# Substitutions in a nanobody against an OsmC family protein

The target is a membrane-anchored OsmC family protein from Alphaproteobacteria.

Target sequence: MQWRMTAQLSQGGELRLDLAGNGPDAGGATDAWTPVDFLAAAVAGCFVKSCQMVLQALGEAERHIEAHVELDKADAKPNRVGRARIRYMIDGLDADRAARIAKDAKRICTVTNTLNCEFELAI

Starting nanobody, numbered sequentially along the chain: EVQLVESGGGLVQPGGSLTLSCAASGFTSDIRDMAWYRQAPGKKRELVAFIINDGSARYMDSVKGRFTISRDNAKNSVYLQMNSLRAEDTAVYYCAATSSSHDKLSWGQGTLVTVSS

Modelled complex:
């Protein structure tokens, strides 16, 4: 069982959240979202905003930032998310700088630091 | 031993098209993520696009609408269809992949794409 969410943060700071895996044009409408989809949105949204905060702290220009979050249900009881995988894109940065920004963003992200599950930064 | 082998690079005029291919071998579990990166002369390597095992794909803004990533899970292969090529797309293109049991990216050797008049 897996839940997926995409977050996009524009250069102007506008956040868009799109449910993935429920069909191509589910958009931002939340009436199709399960409670765990909202959790995925919180992870994705916090992560992209944390990337922006890290960029700002370094004096870097704002950029388009995407996160594609997958939450995997744990195999063992109780019912919970066991793993969160975050795939990220930070426009205009080389791979090494993007990875450093993502690592720092994960470290300062309140949501990921609050959740008791394993986290993987992919891509 | 994990190996990723790119092919399809070459010289093309601006506005032209080119298809890159990458074949992966040596993974002991299902390949999860496949991606294309590129490194332009004098620059560091950047992500271009990635695709996960269900076919969902994401692209950097600079290539959206021009490039399409696709995969063939039976062949453990990933492709990059590049249309409307521009001089700034000139780079060595690298294939990369992860698997279910191995979350660190494995890299190919790269294939050169030159977009020039």
């Amino acid at each position: 069982m897996q839940w997926r969410m995409t977050a996009q943060l524009s250069q102007g700071g506008e956040l868009r959240l799109d449910l993935a895996g429920n069909g191509p044009d589910a958009g931002g409408a939340t009436d199709a979202w399960t409670p765990v989809d909202f959790l995925a949105a919180a992870v994705a949204g916090c992560f992209v905003k944390s990337c922006q905060m890290v960029l700002q702290a370094l004096g870097e220009a704002e950029r388009h930032i995407e996160a594609h979050v997958e939450l995997d249900k744990a195999d063992a009881k109780p019912n919970r998310v066991g793993r969160a995988r975050i795939r990220y894109m930070i426009d205009g940065l080389d791979a090494d700088r993007a990875a450093r920004i993502a690592k720092d963003a994960k470290r300062i992200c309140t949501v990921t630091n609050t959740l008791n599950c394993e986290f993987e930064l992919a891509i | 031993e994990v190996q990723l082998v790119e092919s399809g690079g070459g010289l093309v005029q601006p506005g032209g098209s080119l298809t890159l291919s990458c074949a992966a071998s040596g993974f002991t579990s299902d390949i999860r993520d496949m991606a294309w990166y590129r490194q332009a002369p004098g620059k560091k390597r950047e992500l271009v696009a990635f695709i996960i095992n269900d076919g969902s794909a994401r692209y950097m803004d600079s290539v959206k609408g021009r490039f399409t990533i696709s995969r063939d899970n039976a062949k453990n292969s990933v492709y990059l269809q590049m249309n409307s090529l521009r001089a700034e797309d000139t780079a060595v293109y690298y294939c990369a992949a992860t698997s279910s049991s191995h979350d660190k990216l494995s890299w190919g050797q790269g294939t050169l794409v030159t977009v020039s008049s």

All structures and binding effects described here are computed predictions, and experiments might show something different.

## CDR1 and CDR2 around target Arg87

The first design carries Arg32Tyr in CDR1. The binder's Arg32 forms a salt bridge with target Glu120 and rests against target Arg85, close to the positive charges of both that residue and target Arg87. Following Arg32Tyr, this binder is predicted to bind much more weakly than the starting design. No reliable bound arrangement emerges. The salt bridge may be worth more than relief from the nearby like charges, or the ring may fit poorly.

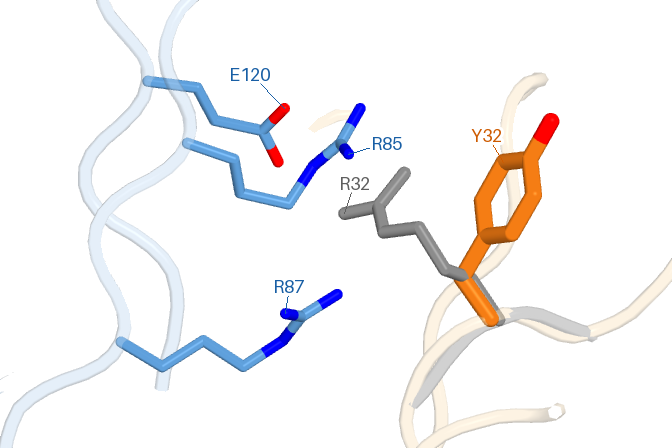
Arg32Tyr overlaid on the earlier pose, with the old side chain in gray, the new one in orange and target Arg85, Arg87 and Glu120 in blue. Only one of the repeated predictions is pictured each time, with dashes for its possible hydrogen bonds; some don't hold up in repeat predictions, and the text doesn't count them.

Ile52Leu alters a CDR2 residue that lies against target Arg87. Set against the best design so far, still the starting sequence, the variant is far inferior in predicted binding. Its position on the target is uncertain. Because the two side chains are isomers, shape is the likely cause.

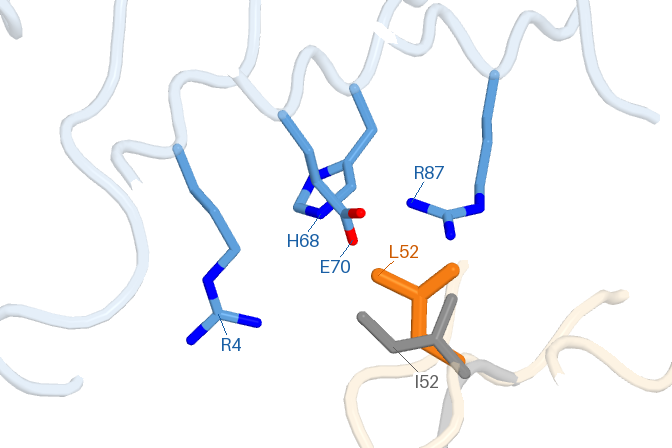
Ile52Leu overlaid on the earlier pose, with target Arg4, His68, Glu70 and Arg87.

Asp33Trp replaces a CDR1 aspartate that forms a salt bridge with target Arg87 and contacts target Ile123. The prediction for Asp33Trp is that binding is sharply down. The complex cannot be modelled with confidence, but a bulky neutral ring would plausibly both remove the charge pair and crowd the site.

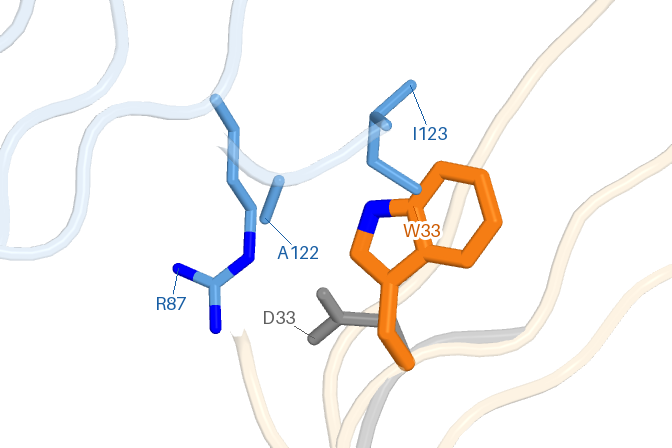
Asp33Trp overlaid on the earlier pose, with target Arg87, Ala122 and Ile123.

Ile52Val shortens the binder side chain resting on target Arg87. Applied to the best design so far, it disfavors binding in the model. Valine still contacts that arginine. It keeps isoleucine's branch next to the backbone, which may explain why it costs less than leucine, but probably fills the space less completely.

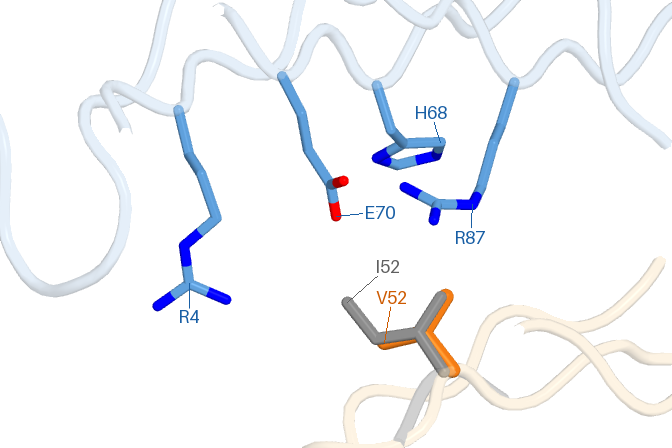
Ile52Val with target Arg4, His68, Glu70 and Arg87.

## The loops along the target's strands

Ser56Thr adds a methyl group to a CDR2 serine that only grazes target Arg4. Following this substitution, the binder is predicted to bind more strongly, and Thr56 is carried forward. The threonine lightly brushes target His68, while binder Arg58 loses its hydrogen bond to target Thr6. These contacts do not explain the gain.

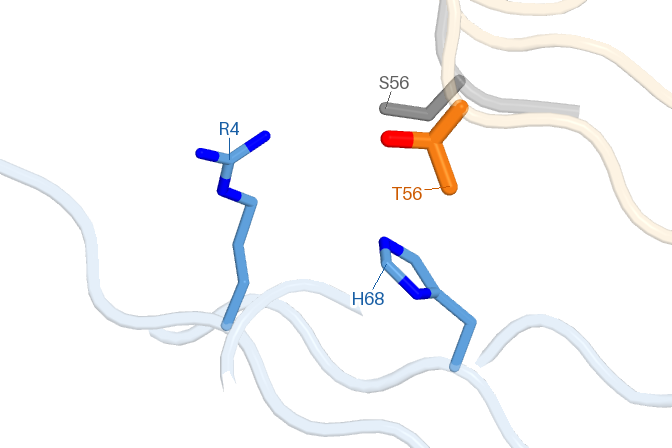
Ser56Thr with target Arg4 and His68.

Arg58Gln removes the charge from a CDR2 arginine that now forms a salt bridge with target Glu66. Compared with the best design so far, the variant has far inferior predicted binding. It yields no dependable pose, so the cause is unclear. Glutamine may give up the charge pair without placing a useful polar contact in its stead.

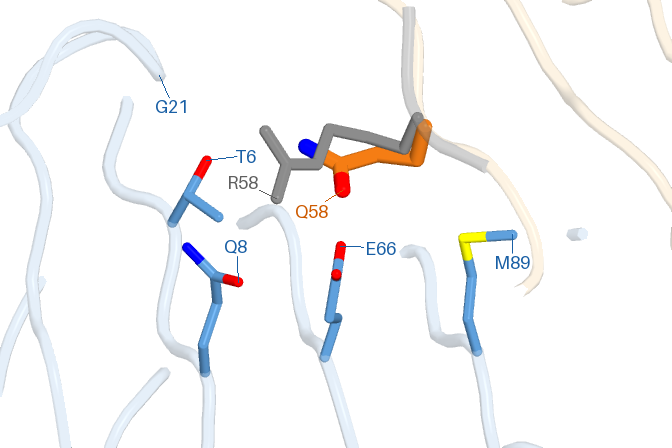
Arg58Gln overlaid on the earlier pose, with target Thr6, Gln8, Gly21, Glu66 and Met89.

Tyr59Ile changes a CDR2 residue with only marginal contact to target Glu66 and Met89. Here the computed result is that binding is down by a wide margin. Ile59 still skims target Met89, but the neighboring binder Met60 loses its packing against target Met89, Ile90 and Asp91. The tyrosine may act indirectly, supporting the shape of this stretch of the nanobody.

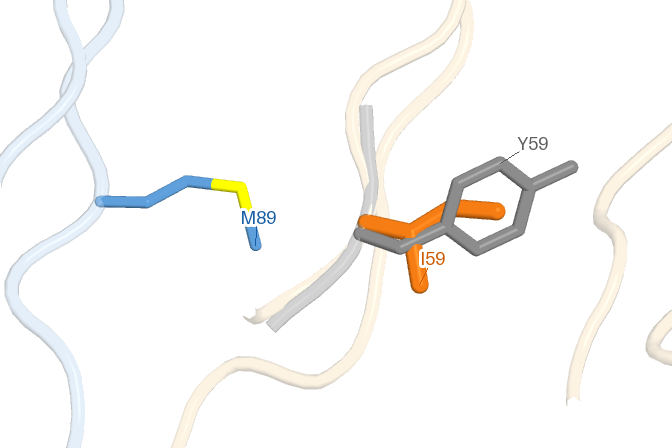
Tyr59Ile with target Met89.

Arg32Phe puts a nonpolar ring in place of the binder arginine that lies on target Arg85 and pairs with target Glu120. Applied to the best design so far, it is predicted to strongly disfavor binding. No trustworthy placement is found. The resemblance to Arg32Tyr suggests that tyrosine's hydroxyl is not the problem, and that neither ring can replace a flexible, charged side chain.

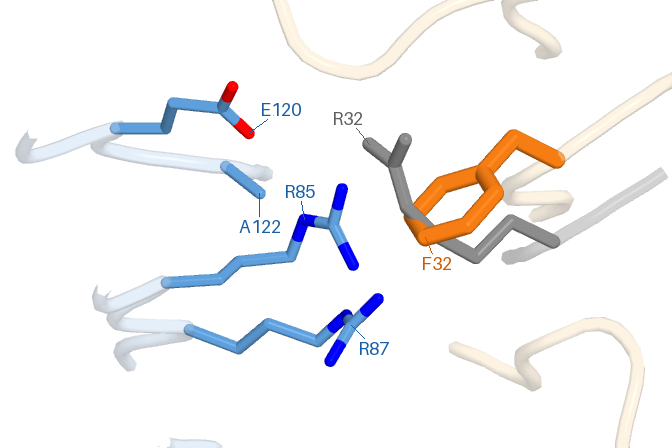
Arg32Phe with target Arg85, Arg87, Glu120 and Ala122.

Asp54Glu lengthens a CDR2 side chain that forms a salt bridge with target Arg4. Following Asp54Glu, the binder is expected to bind much more weakly. Glu54 touches that arginine without the salt bridge and approaches the negative charge of target Glu70, while binder Asp61 loses its hydrogen bond to target His64. The extra methylene seems to carry the carboxylate away from its partner and toward a repulsive neighbor.

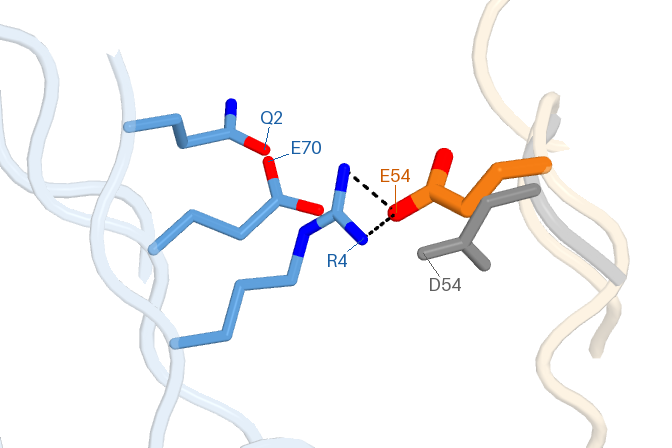
Asp54Glu with target Gln2, Arg4 and Glu70.

## CDR3 near target Glu120 and CDR2 near target His68

Asp103Lys reverses the charge of a CDR3 residue that sits against target Glu120. Set against the best design so far, this variant is inferior in modelled binding. Lys103 contacts the same glutamate without forming a salt bridge, and binder Met60 loses contact with target Ile90. The region also holds target Arg83 and Arg85, so a positive charge may be less welcome than the glutamate alone would suggest.

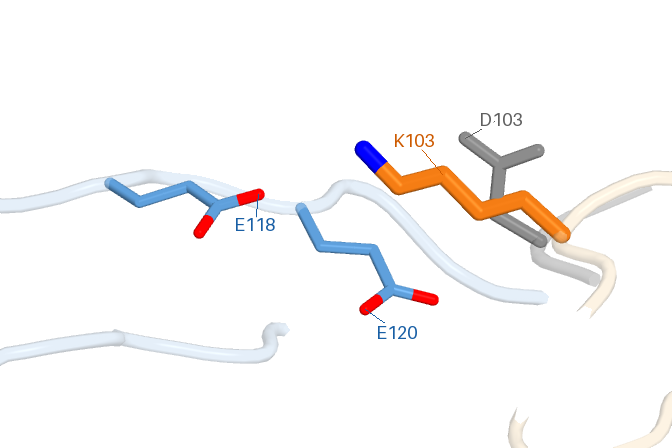
Asp103Lys with target Glu118 and Glu120.

Thr56Asn exchanges the binder threonine at the edge of target His68 for an amide. The prediction for Thr56Asn is that binding is down. Asn56 makes only glancing contact with target Gly21 and His68. The amide gains no evident hydrogen bond, but such faint contacts offer no clear reason for the decline.

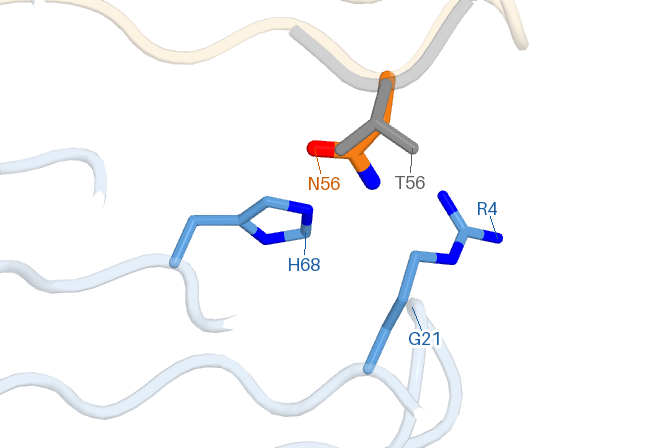
Thr56Asn with target Arg4, Gly21 and His68.

Arg58Ser places a small polar residue where the binder's arginine pairs with target Glu66. Applied to the best design so far, it favors predicted binding and is kept alongside Thr56. Ser58 hydrogen bonds to the same glutamate, and binder Phe50 gains contact with target His68, although binder Met60 leaves target Met89, Ile90 and Asp91. The salt bridge is evidently dispensable. A short hydroxyl side chain may let CDR2 settle against the target in a way that the longer arginine and glutamine do not.

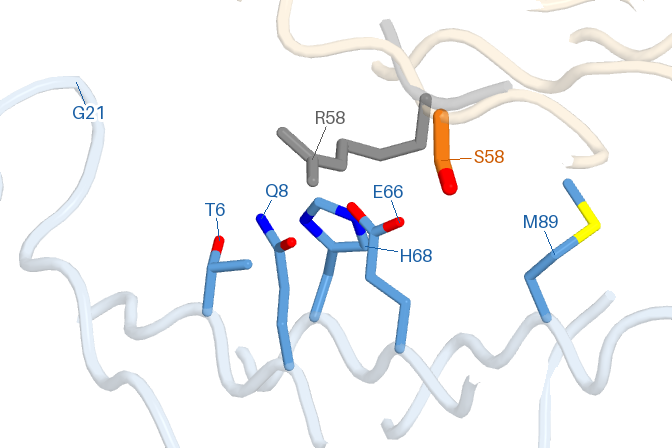
Arg58Ser with target Thr6, Gln8, Gly21, Glu66, His68 and Met89.

Asp103Arg replaces the CDR3 aspartate, which now only just reaches target Glu120. Following this substitution, the binder is predicted to bind much more weakly. Arg103 skims target Glu120, Leu121 and Ala122, and binder Leu105 gains contact with target Ile123, but binder Arg32 loses its salt bridge to Glu120. Together with the lysine result, this suggests that a long positive side chain here disturbs the interface without earning a charge pair of its own.

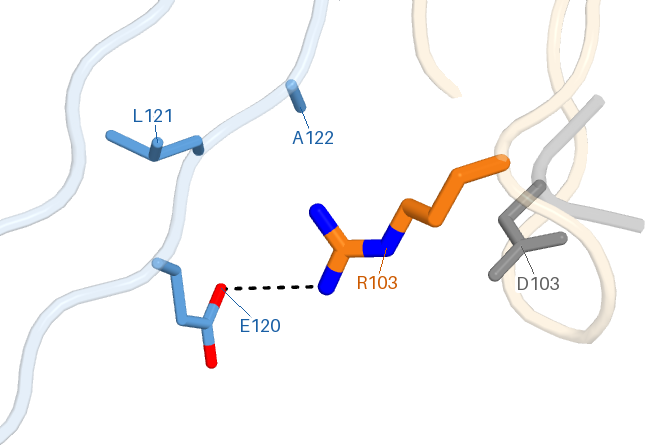
Asp103Arg with the earlier binder overlaid on the new pose, alongside target Glu120, Leu121 and Ala122.

Phe50Asp replaces a CDR2 ring nestled among target His68, Arg87, Met89 and Ile123. Against the best design so far, the variant's computed binding is far inferior. No convincing complex is obtained. Although aspartate could in principle pair with the arginine, it probably cannot replace the ring's broad packing, and burying a charge beside methionine and isoleucine is costly.

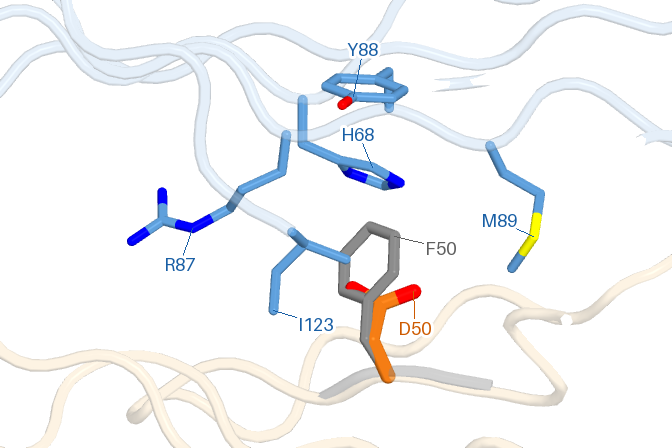
Phe50Asp overlaid on the earlier pose, with target His68, Arg87, Tyr88, Met89 and Ile123.

## CDR1 and the CDR2 turn

Arg32Ala truncates the binder arginine that still pairs with target Glu120 and leans on target Arg85. For Arg32Ala, the model has binding down. Ala32 scarcely reaches target Arg85 and Arg87. Elsewhere, binder Asp33 gains a salt bridge with target Arg85, binder Ser100 a backbone hydrogen bond to target Arg83, and binder Leu105 a contact with target Ile123. These additions apparently fall short of replacing the arginine's charge pair and packing.

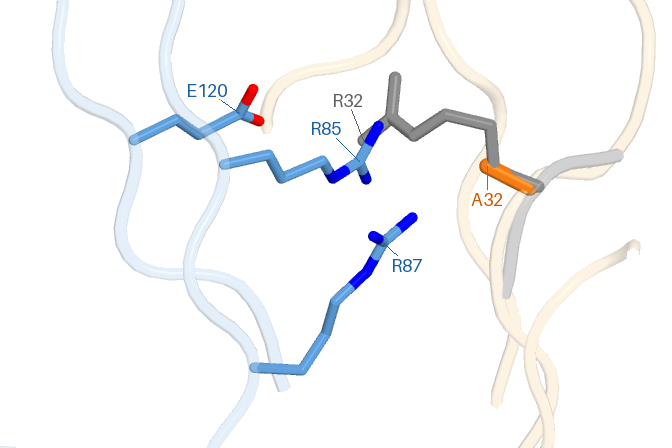
Arg32Ala with target Arg85, Arg87 and Glu120.

Arg32Tyr recurs, now in the binder carrying Thr56 and Ser58, and removes the same salt bridge to target Glu120. Applied to this design, it disfavors predicted binding. This time the tyrosine has a defined position against target Arg85, and the penalty is milder than before. The altered CDR2 may make the interface more tolerant, but the ring still seems a poor substitute for a charge pair.

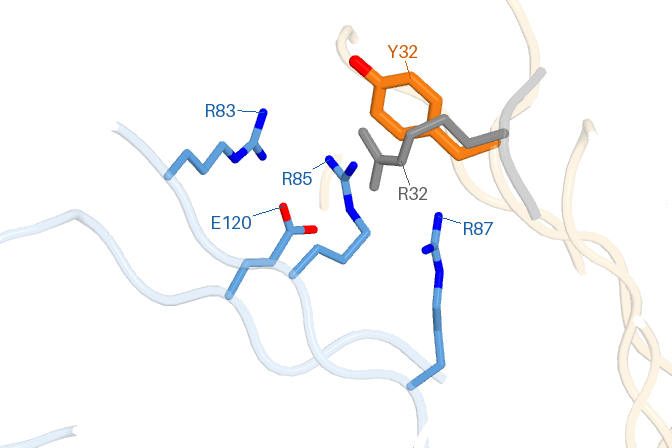
Arg32Tyr with target Arg83, Arg85, Arg87 and Glu120.

Thr56Ser restores the starting residue where the binder's threonine grazes target His68. Following Thr56Ser, the binder is predicted to bind about as strongly as before, and Thr56 stays. Ser56 brushes target Gly21 and His68, while binder Asp103 gains packing against target Glu120. Threonine's earlier advantage appears to depend on context, perhaps on the residue at binder position 58.

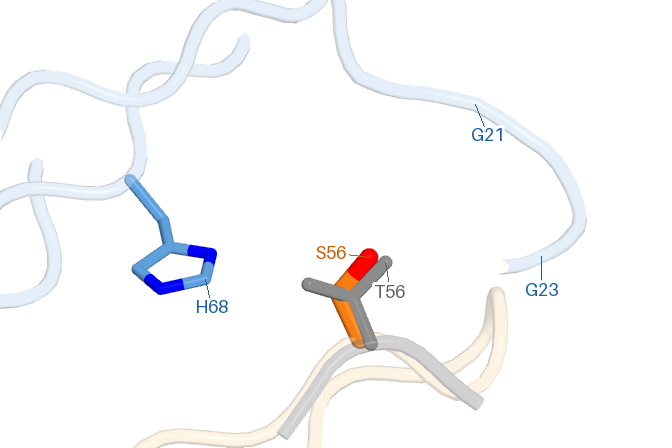
Thr56Ser with target Gly21, Gly23 and His68.

Asn53Asp adds a negative charge at a CDR2 position that has no consistent contact with the target. Set against the best design so far, the variant is superior in predicted binding, and the substitution is kept. Asp53 forms a salt bridge with target Arg4, despite lying near target Glu70. Binder Arg32 leaves target Arg85 and Glu120 to pair with Glu70, which also brings it near Arg4, and binder Asp33 gains a salt bridge with Arg85. The benefit probably comes from this rearranged network of alternating charges, achieved with almost no change in side-chain size.

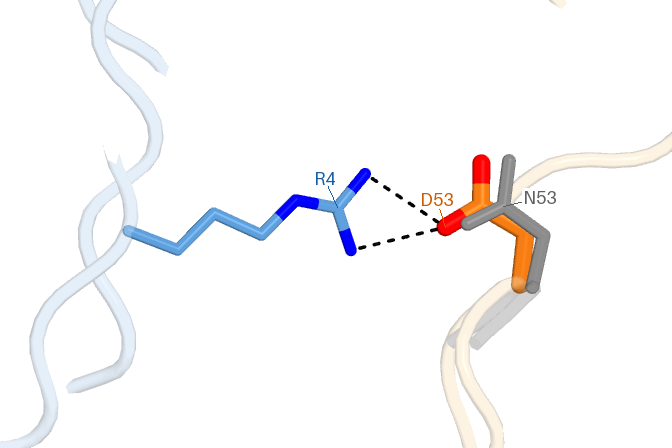
Asn53Asp with target Arg4.

## The whole interface

The best design overall carries Asn53Asp + Ser56Thr + Arg58Ser. Its predicted binding is far better than that of the starting design, and its interface is modelled with confidence.

Final sequence: EVQLVESGGGLVQPGGSLTLSCAASGFTSDIRDMAWYRQAPGKKRELVAFIIDDGTASYMDSVKGRFTISRDNAKNSVYLQMNSLRAEDTAVYYCAATSSSHDKLSWGQGTLVTVSS

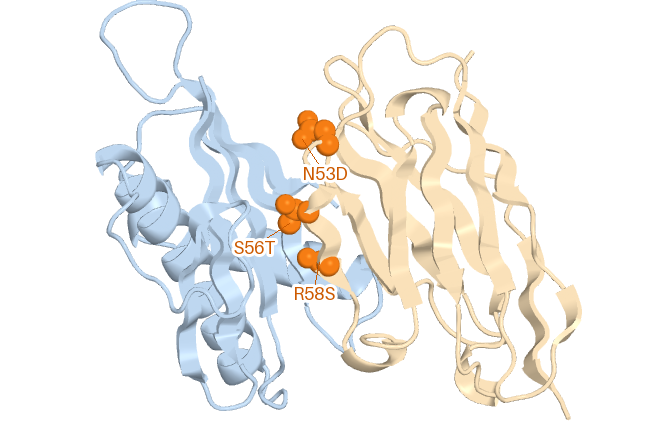
The final complex, with the target in pale blue, the binder in pale orange and the side chains that differ from the start as orange spheres.

The predictions favor short acidic side chains facing the target's arginines: binder Asp33 against Arg85 and Arg87, and binder Asp53 and Asp54 against Arg4. At binder position 32 they favor arginine, which can reach a target glutamate. For packing they favor an aromatic binder Phe50 among target His68, Arg87, Met89 and Ile123, with binder Ile52 against Arg87. Binder position 58 does best with serine, which hydrogen bonds to target Glu66 and His68, and with that serine present, position 56 accepts threonine or serine.

The modelled interface also includes binder Tyr37, Lys44 and Arg45 at target Asp94 and Ala95, binder Leu47 at target Met89 and Ile123, binder Asp61 at target His64 and Asp91, and binder Thr98 at target Arg85. These positions are not varied, so their preferences remain unknown.

On the binder, the predictions argue against rings or alanine at 32, tryptophan at 33, aspartate at 50, asparagine at 56, glutamine at 58, isoleucine in place of Tyr59, and a positive charge in place of Asp103, which pairs with target Arg83 in the final design. Even the conservative Ile52Leu and Asp54Glu carry large predicted penalties, suggesting that this surface selects for side-chain length and branching as well as charge.